The binder, a nanobody, covers a surface made of strands, loops and a short helix, where aromatic side chains lie among charged ones. That surface belongs to the target, a CspA-family cold shock protein from Streptosporangiales.

Target sequence: MSGEPVQGTVASWDDEAGWGVLVSPDVPGEVWAHFSAVRAEPGAFASLDPGESVLFTWEEAEQDGYAYRALDVRSAGRG

Starting nanobody: QVQLQESGGGLVQAGGSLRLSCAASGSSLIFSGMGWYRQAPGKQRELVAVIKYRSIEYADSVKGRFTISRDNAKNTVYLQMDSLRPEDTAVYYCNAIGYRPSPEEYWGQGTQVTVSS

In silico complex, binder last:
Amino acid sequence: MSGEPVQGTVASWDDEAGWGVLVSPDVPGEVWAHFSAVRAEPGAFASLDPGESVLFTWEEAEQDGYAYRALDVRSAGRG
Amino acid sequence: QVQLQESGGGLVQAGGSLRLSCAASGSSLIFSGMGWYRQAPGKQRELVAVIKYRSIEYADSVKGRFTISRDNAKNTVYLQMDSLRPEDTAVYYCNAIGYRPSPEEYWGQGTQVTVSS
């Protein structure tokens, strides 16, 4: 179980179903991310874009064939 | 194993309100959608409301009176039922829709809602 945010990248996002995959050198595998874990501005639609830099917390959890799942995801910005 | 548990049902007078809750337990699985169905005695189960990523759908008979909402942090769906009518009397079932692999849908045991005139 991880409590500290790690930096990563959005590998994919299913914009119809509201989930995607995050990757980070600090996580030993692909991280499943649900739209409900994505921070959005009030009134904005919660989504991610492939290639986007993110900061996220994660946990070990079985989800649709993934062993890791995001708990809180926010855009890290492009700098 | 996913278990859905409904609560908040009961007896209420016409014009009153109830709020149903449904929480998933036994698994932390996150769903693509959650919703509510109902079944009155002698009738087929019918959709009441469903909430997904890009849509909320209501049965025509409840539009404007019922509101579905989702607390993803608690893996819980709610149904706020206002302006209740006797024809809303039914067992209300929670439903959850998985992404994959299976099963695709999960059902609760149901909670009785009785609206007296």
């Amino acid at each position: 179980m991880s409590g500290e945010p790690v930096q990563g990248t959005v590998a994919s996002w299913d914009d119809e179903a509201g989930w995607g995959v995050l990757v980070s050198p600090d996580v030993p595998g692909e991280v499943w991310a649900h739209f409900s874990a994505v921070r959005a501005e009030p009134g904005a639609f919660a989504s991610l874009d492939p290639g986007e830099s993110v900061l996220f917390t994660w946990e070990e959890a079985e989800q649709d064939g993934y062993a890791y799942r995001a708990l809180d995801v926010r855009s890290a910005g492009r700098g | 194993q996913v278990q859905l548990q409904e609560s908040g049902g009961g007896l209420v007078q016409a014009g009153g309100s109830l709020r149903l809750s449904c929480a998933a337990s036994g698994s932390s699985l996150i769903f693509s959608g959650m919703g509510w169905y109902r079944q009155a005695p002698g009738k087929q189960r019918e959709l009441v409301a469903v909430i997904k990523y890009r849509s909320i759908e209501y049965a025509d008979s409840v539009k404007g009176r019922f509101t579905i909402s989702r607390d993803n942090a608690k893996n819980t769906v709610y149904l706020q039922m206002d302006s209740l009518r006797p024809e809303d009397t039914a067992v209300y079932y929670c439903n959850a829709i998985g992404y994959r692999p299976s099963p695709e849908e999960y059902w609760g045991q149901g909670t009785q809602v009785t609206v007296s005139s």

Every structure and binding effect here is computed, not measured. Residues are numbered sequentially along each chain, not by an antibody scheme. Each mutant is made from, and compared with, the best design so far, called the parent sequence.

What does R54G do in the binder's CDR2?

Prediction: A large predicted loss. In the parent sequence, R54 forms a salt bridge with target D15, hydrogen-bonds to its backbone and rests against target D15 and F45. The mutant cannot be placed reliably on the target. Glycine has neither the charge nor the reach of arginine and may also loosen the loop, so any of these could explain the loss. R54 stays.

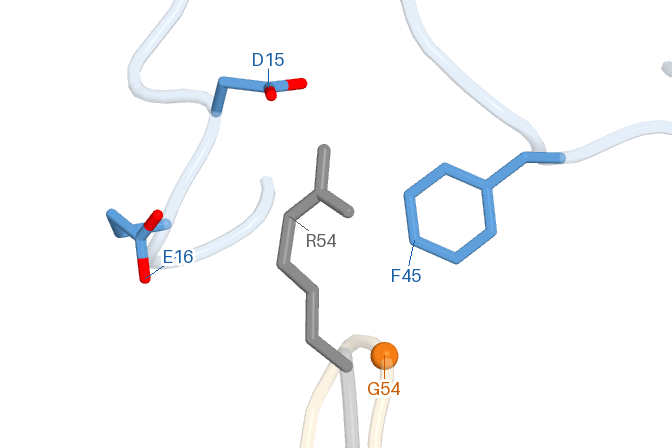
R54G, laid onto the parent's pose near target D15, E16 and F45, with the old side chain in gray, the new residue in orange and the target's residues in blue. Each close-up shows one of several predicted models, with close polar atoms joined by dashes; the text goes by what most predictions agree on, which may be fewer bonds.

What happens when I30F in CDR1 is combined with Y99S and P103D in CDR3?

Prediction: The combination is favored by the calculation. Like isoleucine, F30 lies against target W32, H34 and R69, and it also reaches A37, though a backbone hydrogen bond to target Q63 goes. S99 gives up the tyrosine's contacts with target A17 and W19, stays against W32, bonds to H34 through its own backbone and adds a hydrogen bond to Q63. Position 103 makes no lasting contact either way.

Elsewhere, binder Y53 gains hydrogen bonds to target W13 and D15, and framework R70 meets target F35. Binder S28 loses its bonds to target R69, and binder R54 its packing against target D15. This mutant cannot show which change is responsible, and all three enter the parent sequence.

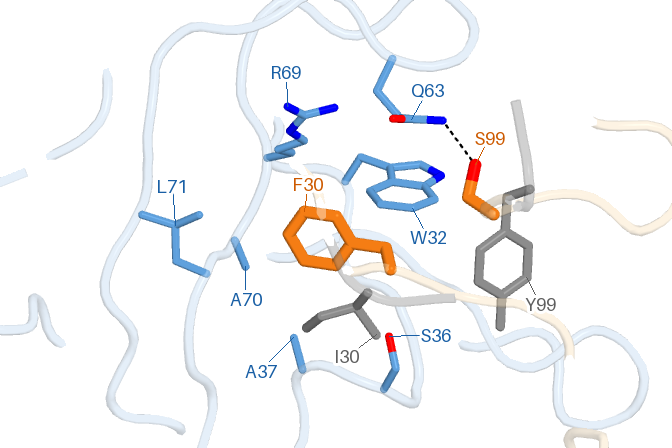
I30F and Y99S near target W32, A37, Q63 and R69, with the old binder laid onto the new pose.

How does Y53R in CDR2 fare?

Prediction: Predicted affinity decreases sharply. The tyrosine lies along the target stretch from D15 to G18 and against F35, with hydrogen bonds to target W13 and D15. With arginine, no dependable binding arrangement emerges. A positive charge might seem suited to this acidic stretch, but it apparently cannot replace a flat ring tipped with a hydroxyl. Y53 is kept.

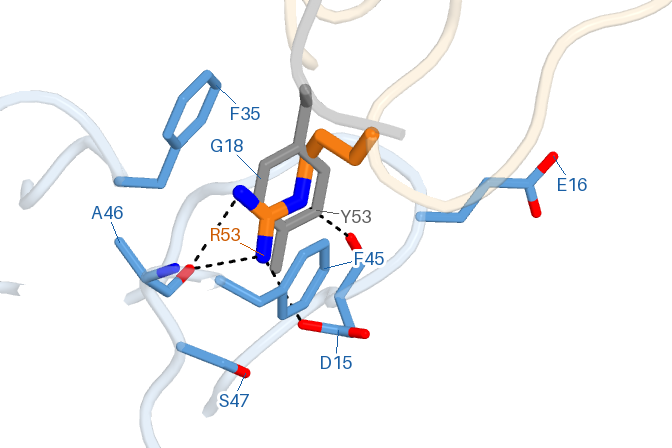
Y53R beside target D15, E16, G18, F35 and F45.

And R100N in CDR3?

Prediction: This mutant is expected to be a weaker binder. R100 forms a salt bridge with target D64, which the shorter, neutral asparagine only grazes. Losing the charge pair is a likely cause, although other contacts also go: binder F30 with target A37, binder S99 with target W32, and the hydrogen bond from binder Y53 to target D15. Binder R54 regains its packing on target D15, but the change is dropped.

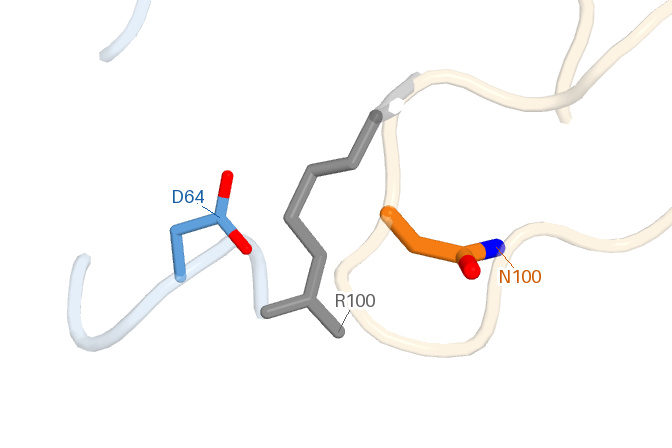
R100N and target D64, with the old binder laid onto the new pose.

What follows from S32R in CDR1?

Prediction: It is predicted to destabilize the complex severely. The small serine only brushes target H34 and F35, and the arginine mutant has no convincing placement. There may be too little room for a long side chain here, or its positive charge may be unwelcome. The parent sequence stands.

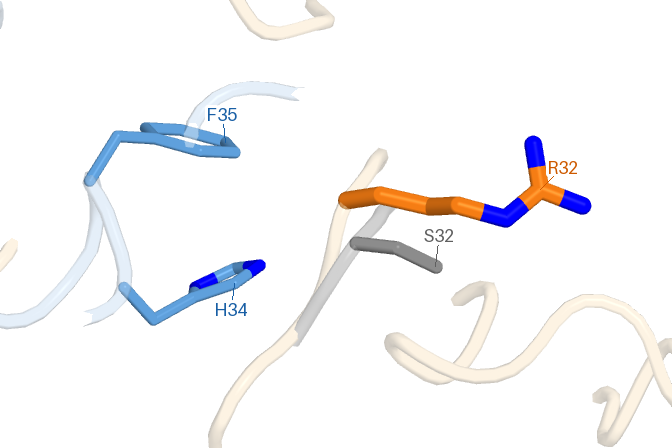
S32R next to target H34 and F35.

What is the effect of S28D, also in CDR1?

Prediction: A predicted loss. Aspartate turns a glancing contact with target R69 into a salt bridge, and the backbone of binder R100 gains a hydrogen bond to target Q63, while binder F30 loses touch with target A37. These contacts do not readily explain the result. A salt bridge may simply fail to repay the cost of stripping water from its charges. S28 remains.

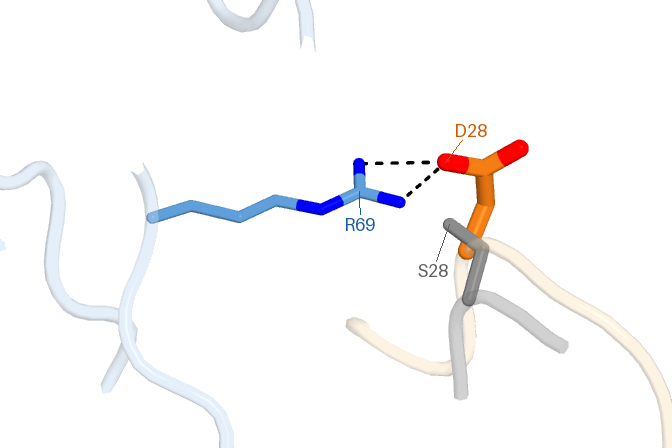
S28D with target R69.

How does the calculation treat S32D in CDR1?

Prediction: Predicted affinity increases. Where serine hardly reaches the target, aspartate makes a hydrogen bond to target H34. A short carboxylate plausibly suits that histidine in a way that arginine does not. In addition, binder S28 bonds to target E59 and R69, and binder P101 settles against target D64, while binder F30 leaves target A37. D32 is carried forward.

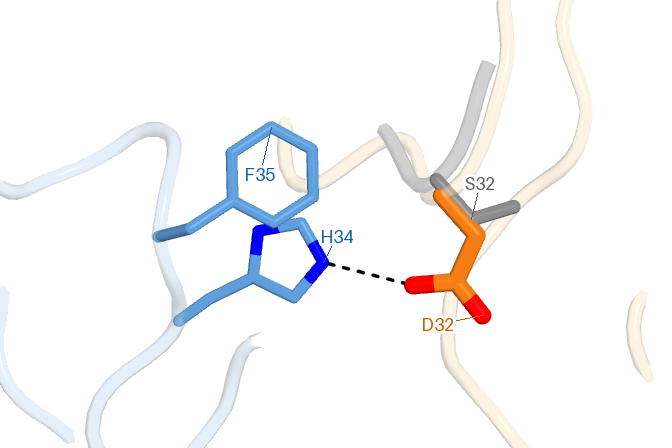
S32D next to target H34 and F35.

What comes of S102N in CDR3?

Prediction: A predicted gain. Neither serine nor asparagine holds a contact with the target, and the only difference at the interface is a lost hydrogen bond between binder S28 and target E59. The contacts leave the gain unexplained. N102 joins the parent sequence.

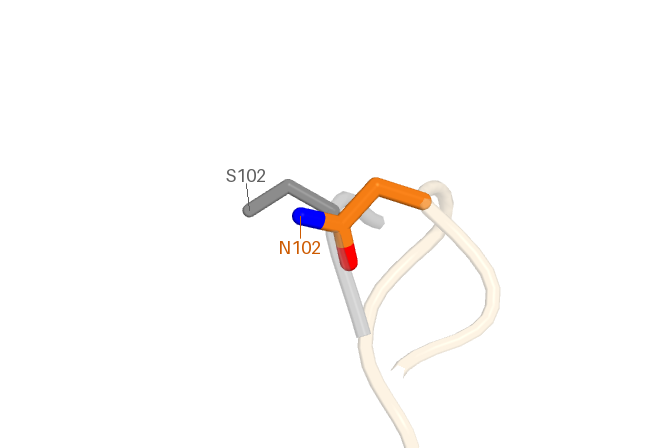
S102N, with no target residue near enough to draw.

What does F30S do in CDR1?

Prediction: It is strongly disfavored by the calculation. The phenylalanine ring sits against target W32, H34 and R69, all of which offer flat faces for packing. Serine is small and polar, probably unable to cover this patch, and the mutant finds no trustworthy position on the target. F30 stays.

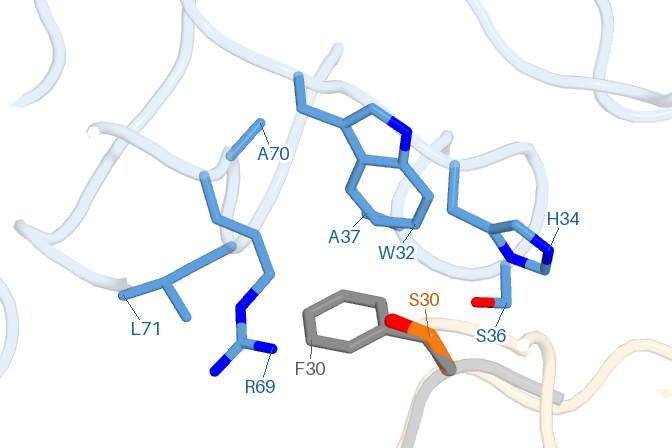
F30S among target W32, H34 and R69.

How about F30A at the same position?

Prediction: The mutant is expected to be a much weaker binder. Alanine still touches target W32 and H34 but no longer reaches R69. Binder R100 also shifts, trading its bond to the backbone of target E62 for one from its own backbone to target Q63, and moving away from the like charge of target R69. Being nonpolar seems insufficient at position 30 without the ring's breadth, and the change is discarded.

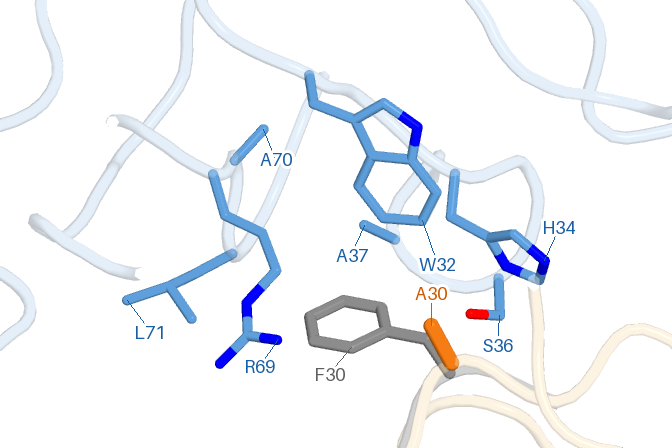
F30A among target W32, H34 and R69.

What happens with S55T in CDR2?

Prediction: Predicted affinity is essentially unchanged. Although it adjoins binder R54, position 55 has no persistent target contact as serine or threonine, so the extra methyl group presumably has nothing to act on. The parent sequence keeps S55.

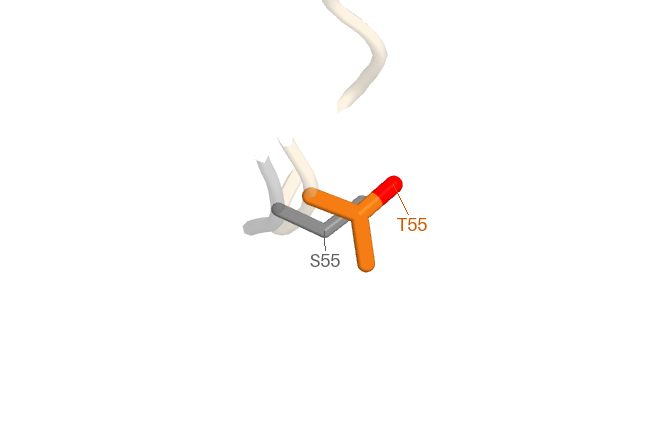
S55T, with no target residue within drawing distance.

What is the result of Y53T in the same loop?

Prediction: The predicted loss is large. Threonine stays against target G18 and F35 and bonds to the backbone of target E16. It lacks the tyrosine's hydrogen bonds to target W13 and D15 and its packing on D15 and E16. Binder R100 moves from target E62 and R69 to Q63 and a salt bridge with D64, without making up the difference. Together with Y53R, this suggests that the site needs the ring's shape and reach as well as a polar group. Y53 is retained.

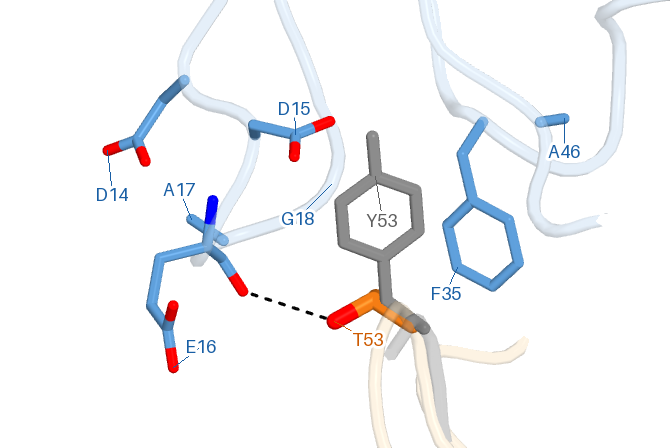
Y53T beside target D15, E16, G18 and F35.

How does F30Y in CDR1 compare with the parent sequence?

Prediction: It is predicted to destabilize the complex. Tyrosine meets the same target residues as phenylalanine, W32, H34 and R69, while binder R100 shifts from target E62 and R69 toward W19 and Q63. The added hydroxyl may be crowded or costly to bury, though the contacts do not show this. Keeping the ring may be why the loss is smaller than with serine or alanine. The change is not adopted.

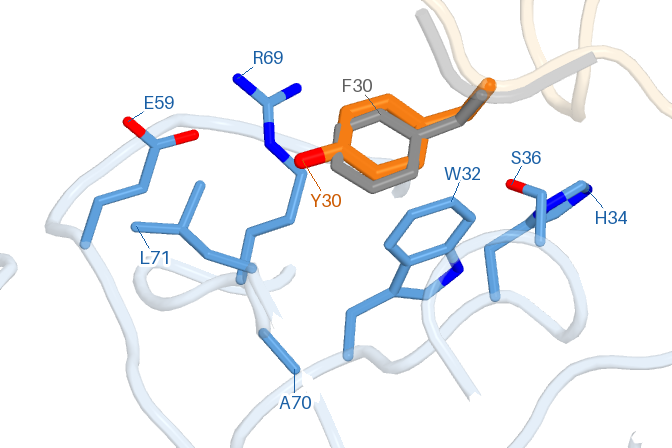
F30Y near target W32, H34, E59 and R69.

What does D32K do in CDR1?

Prediction: Predicted affinity decreases steeply. Lysine removes the carboxylate that bonds to target H34, and the modelled complex becomes unreliable. As with arginine earlier, a long, positive side chain seems ill suited here, although these mutants cannot separate length from charge. D32 stays.

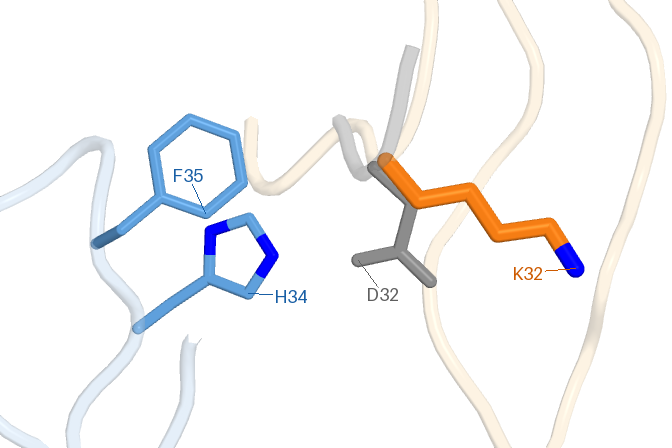
D32K next to target H34 and F35.

What about F30I, which restores the starting residue?

Prediction: The change is heavily disfavored by the calculation. Isoleucine touches target W32, H34 and R69 just as phenylalanine does, so the partners alone do not explain it. A flat ring probably fits them more closely than a branched chain. This suggests that I30F contributes to the earlier combined gain, though the surrounding sequence now differs. F30 is kept.

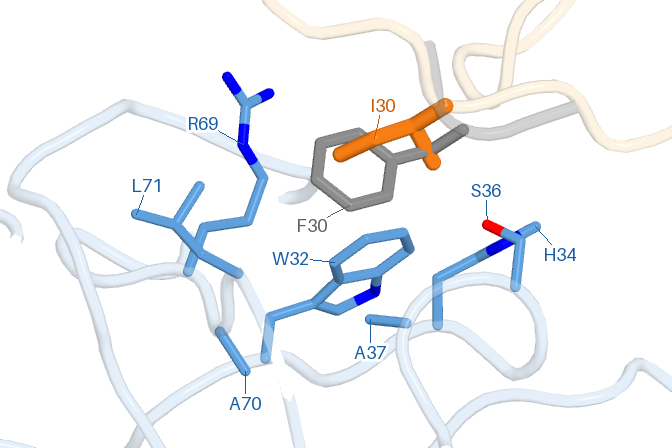
F30I among target W32, H34 and R69.

How do S28E and F30I in CDR1 fare together with R100H in CDR3?

Prediction: This mutant is expected to be a far weaker binder. E28 forms a salt bridge with target R69 but also approaches the negative target E59. I30 keeps the ring's partners. H100 gives up the arginine's bond to the backbone of target E62 and its closeness to target R69, and bonds through its own backbone to target Q63, which loses its bond to binder S99. F30I alone gives a large predicted loss, so the roles of the other changes are uncertain. None is carried forward.

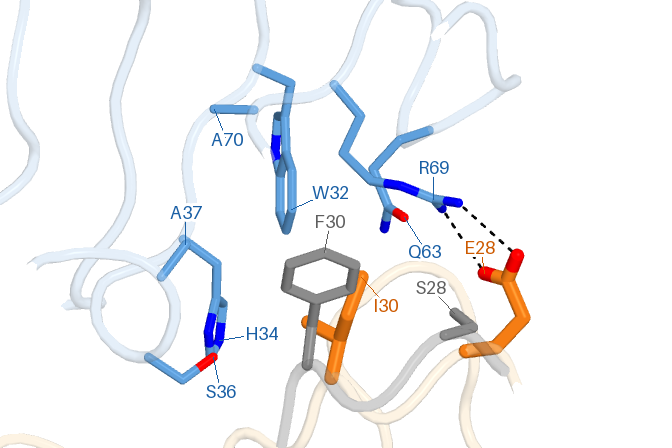
F30I and S28E near target W32, H34, Q63 and R69.

The best design overall carries I30F, S32D, Y99S, S102N and P103D. It is strongly favored over the starting nanobody by the calculation, and its interface is predicted with moderate confidence.

Final nanobody: QVQLQESGGGLVQAGGSLRLSCAASGSSLFFDGMGWYRQAPGKQRELVAVIKYRSIEYADSVKGRFTISRDNAKNTVYLQMDSLRPEDTAVYYCNAIGSRPNDEEYWGQGTQVTVSS

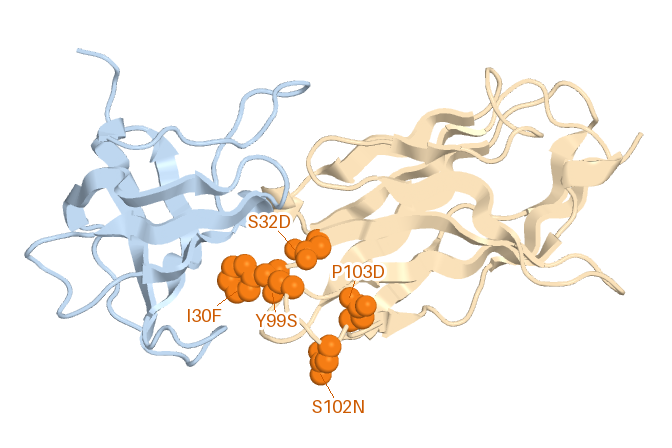
The whole final complex, with the target in pale blue, the binder in pale orange and the side chains that differ from the start as orange spheres.

What does this target want from a binder?

The predictions favor two aromatic anchors: phenylalanine at binder position 30, against target W32, H34 and R69, and tyrosine at 53, against target D15, E16, G18 and F35 with hydrogen bonds to W13 and D15. Beside them, they favor arginine at 54 for target D15 and F45, and a short, acidic aspartate at 32 for target H34.

Around this core, binder S99 meets target W32 and Q63, and framework R70 and N72 rest on target F35 and S36. Arginine is preferred to asparagine at binder position 100, though its partners vary. Asparagine at 102 is favored for no visible reason, and 55 accepts serine or threonine.

The predictions argue against small, branched or hydroxyl-bearing replacements for binder F30, removing the ring at 53 or the side chain at 54, and long, positive residues at 32. They also give no support to an acidic residue at 28, even though it forms a salt bridge with target R69.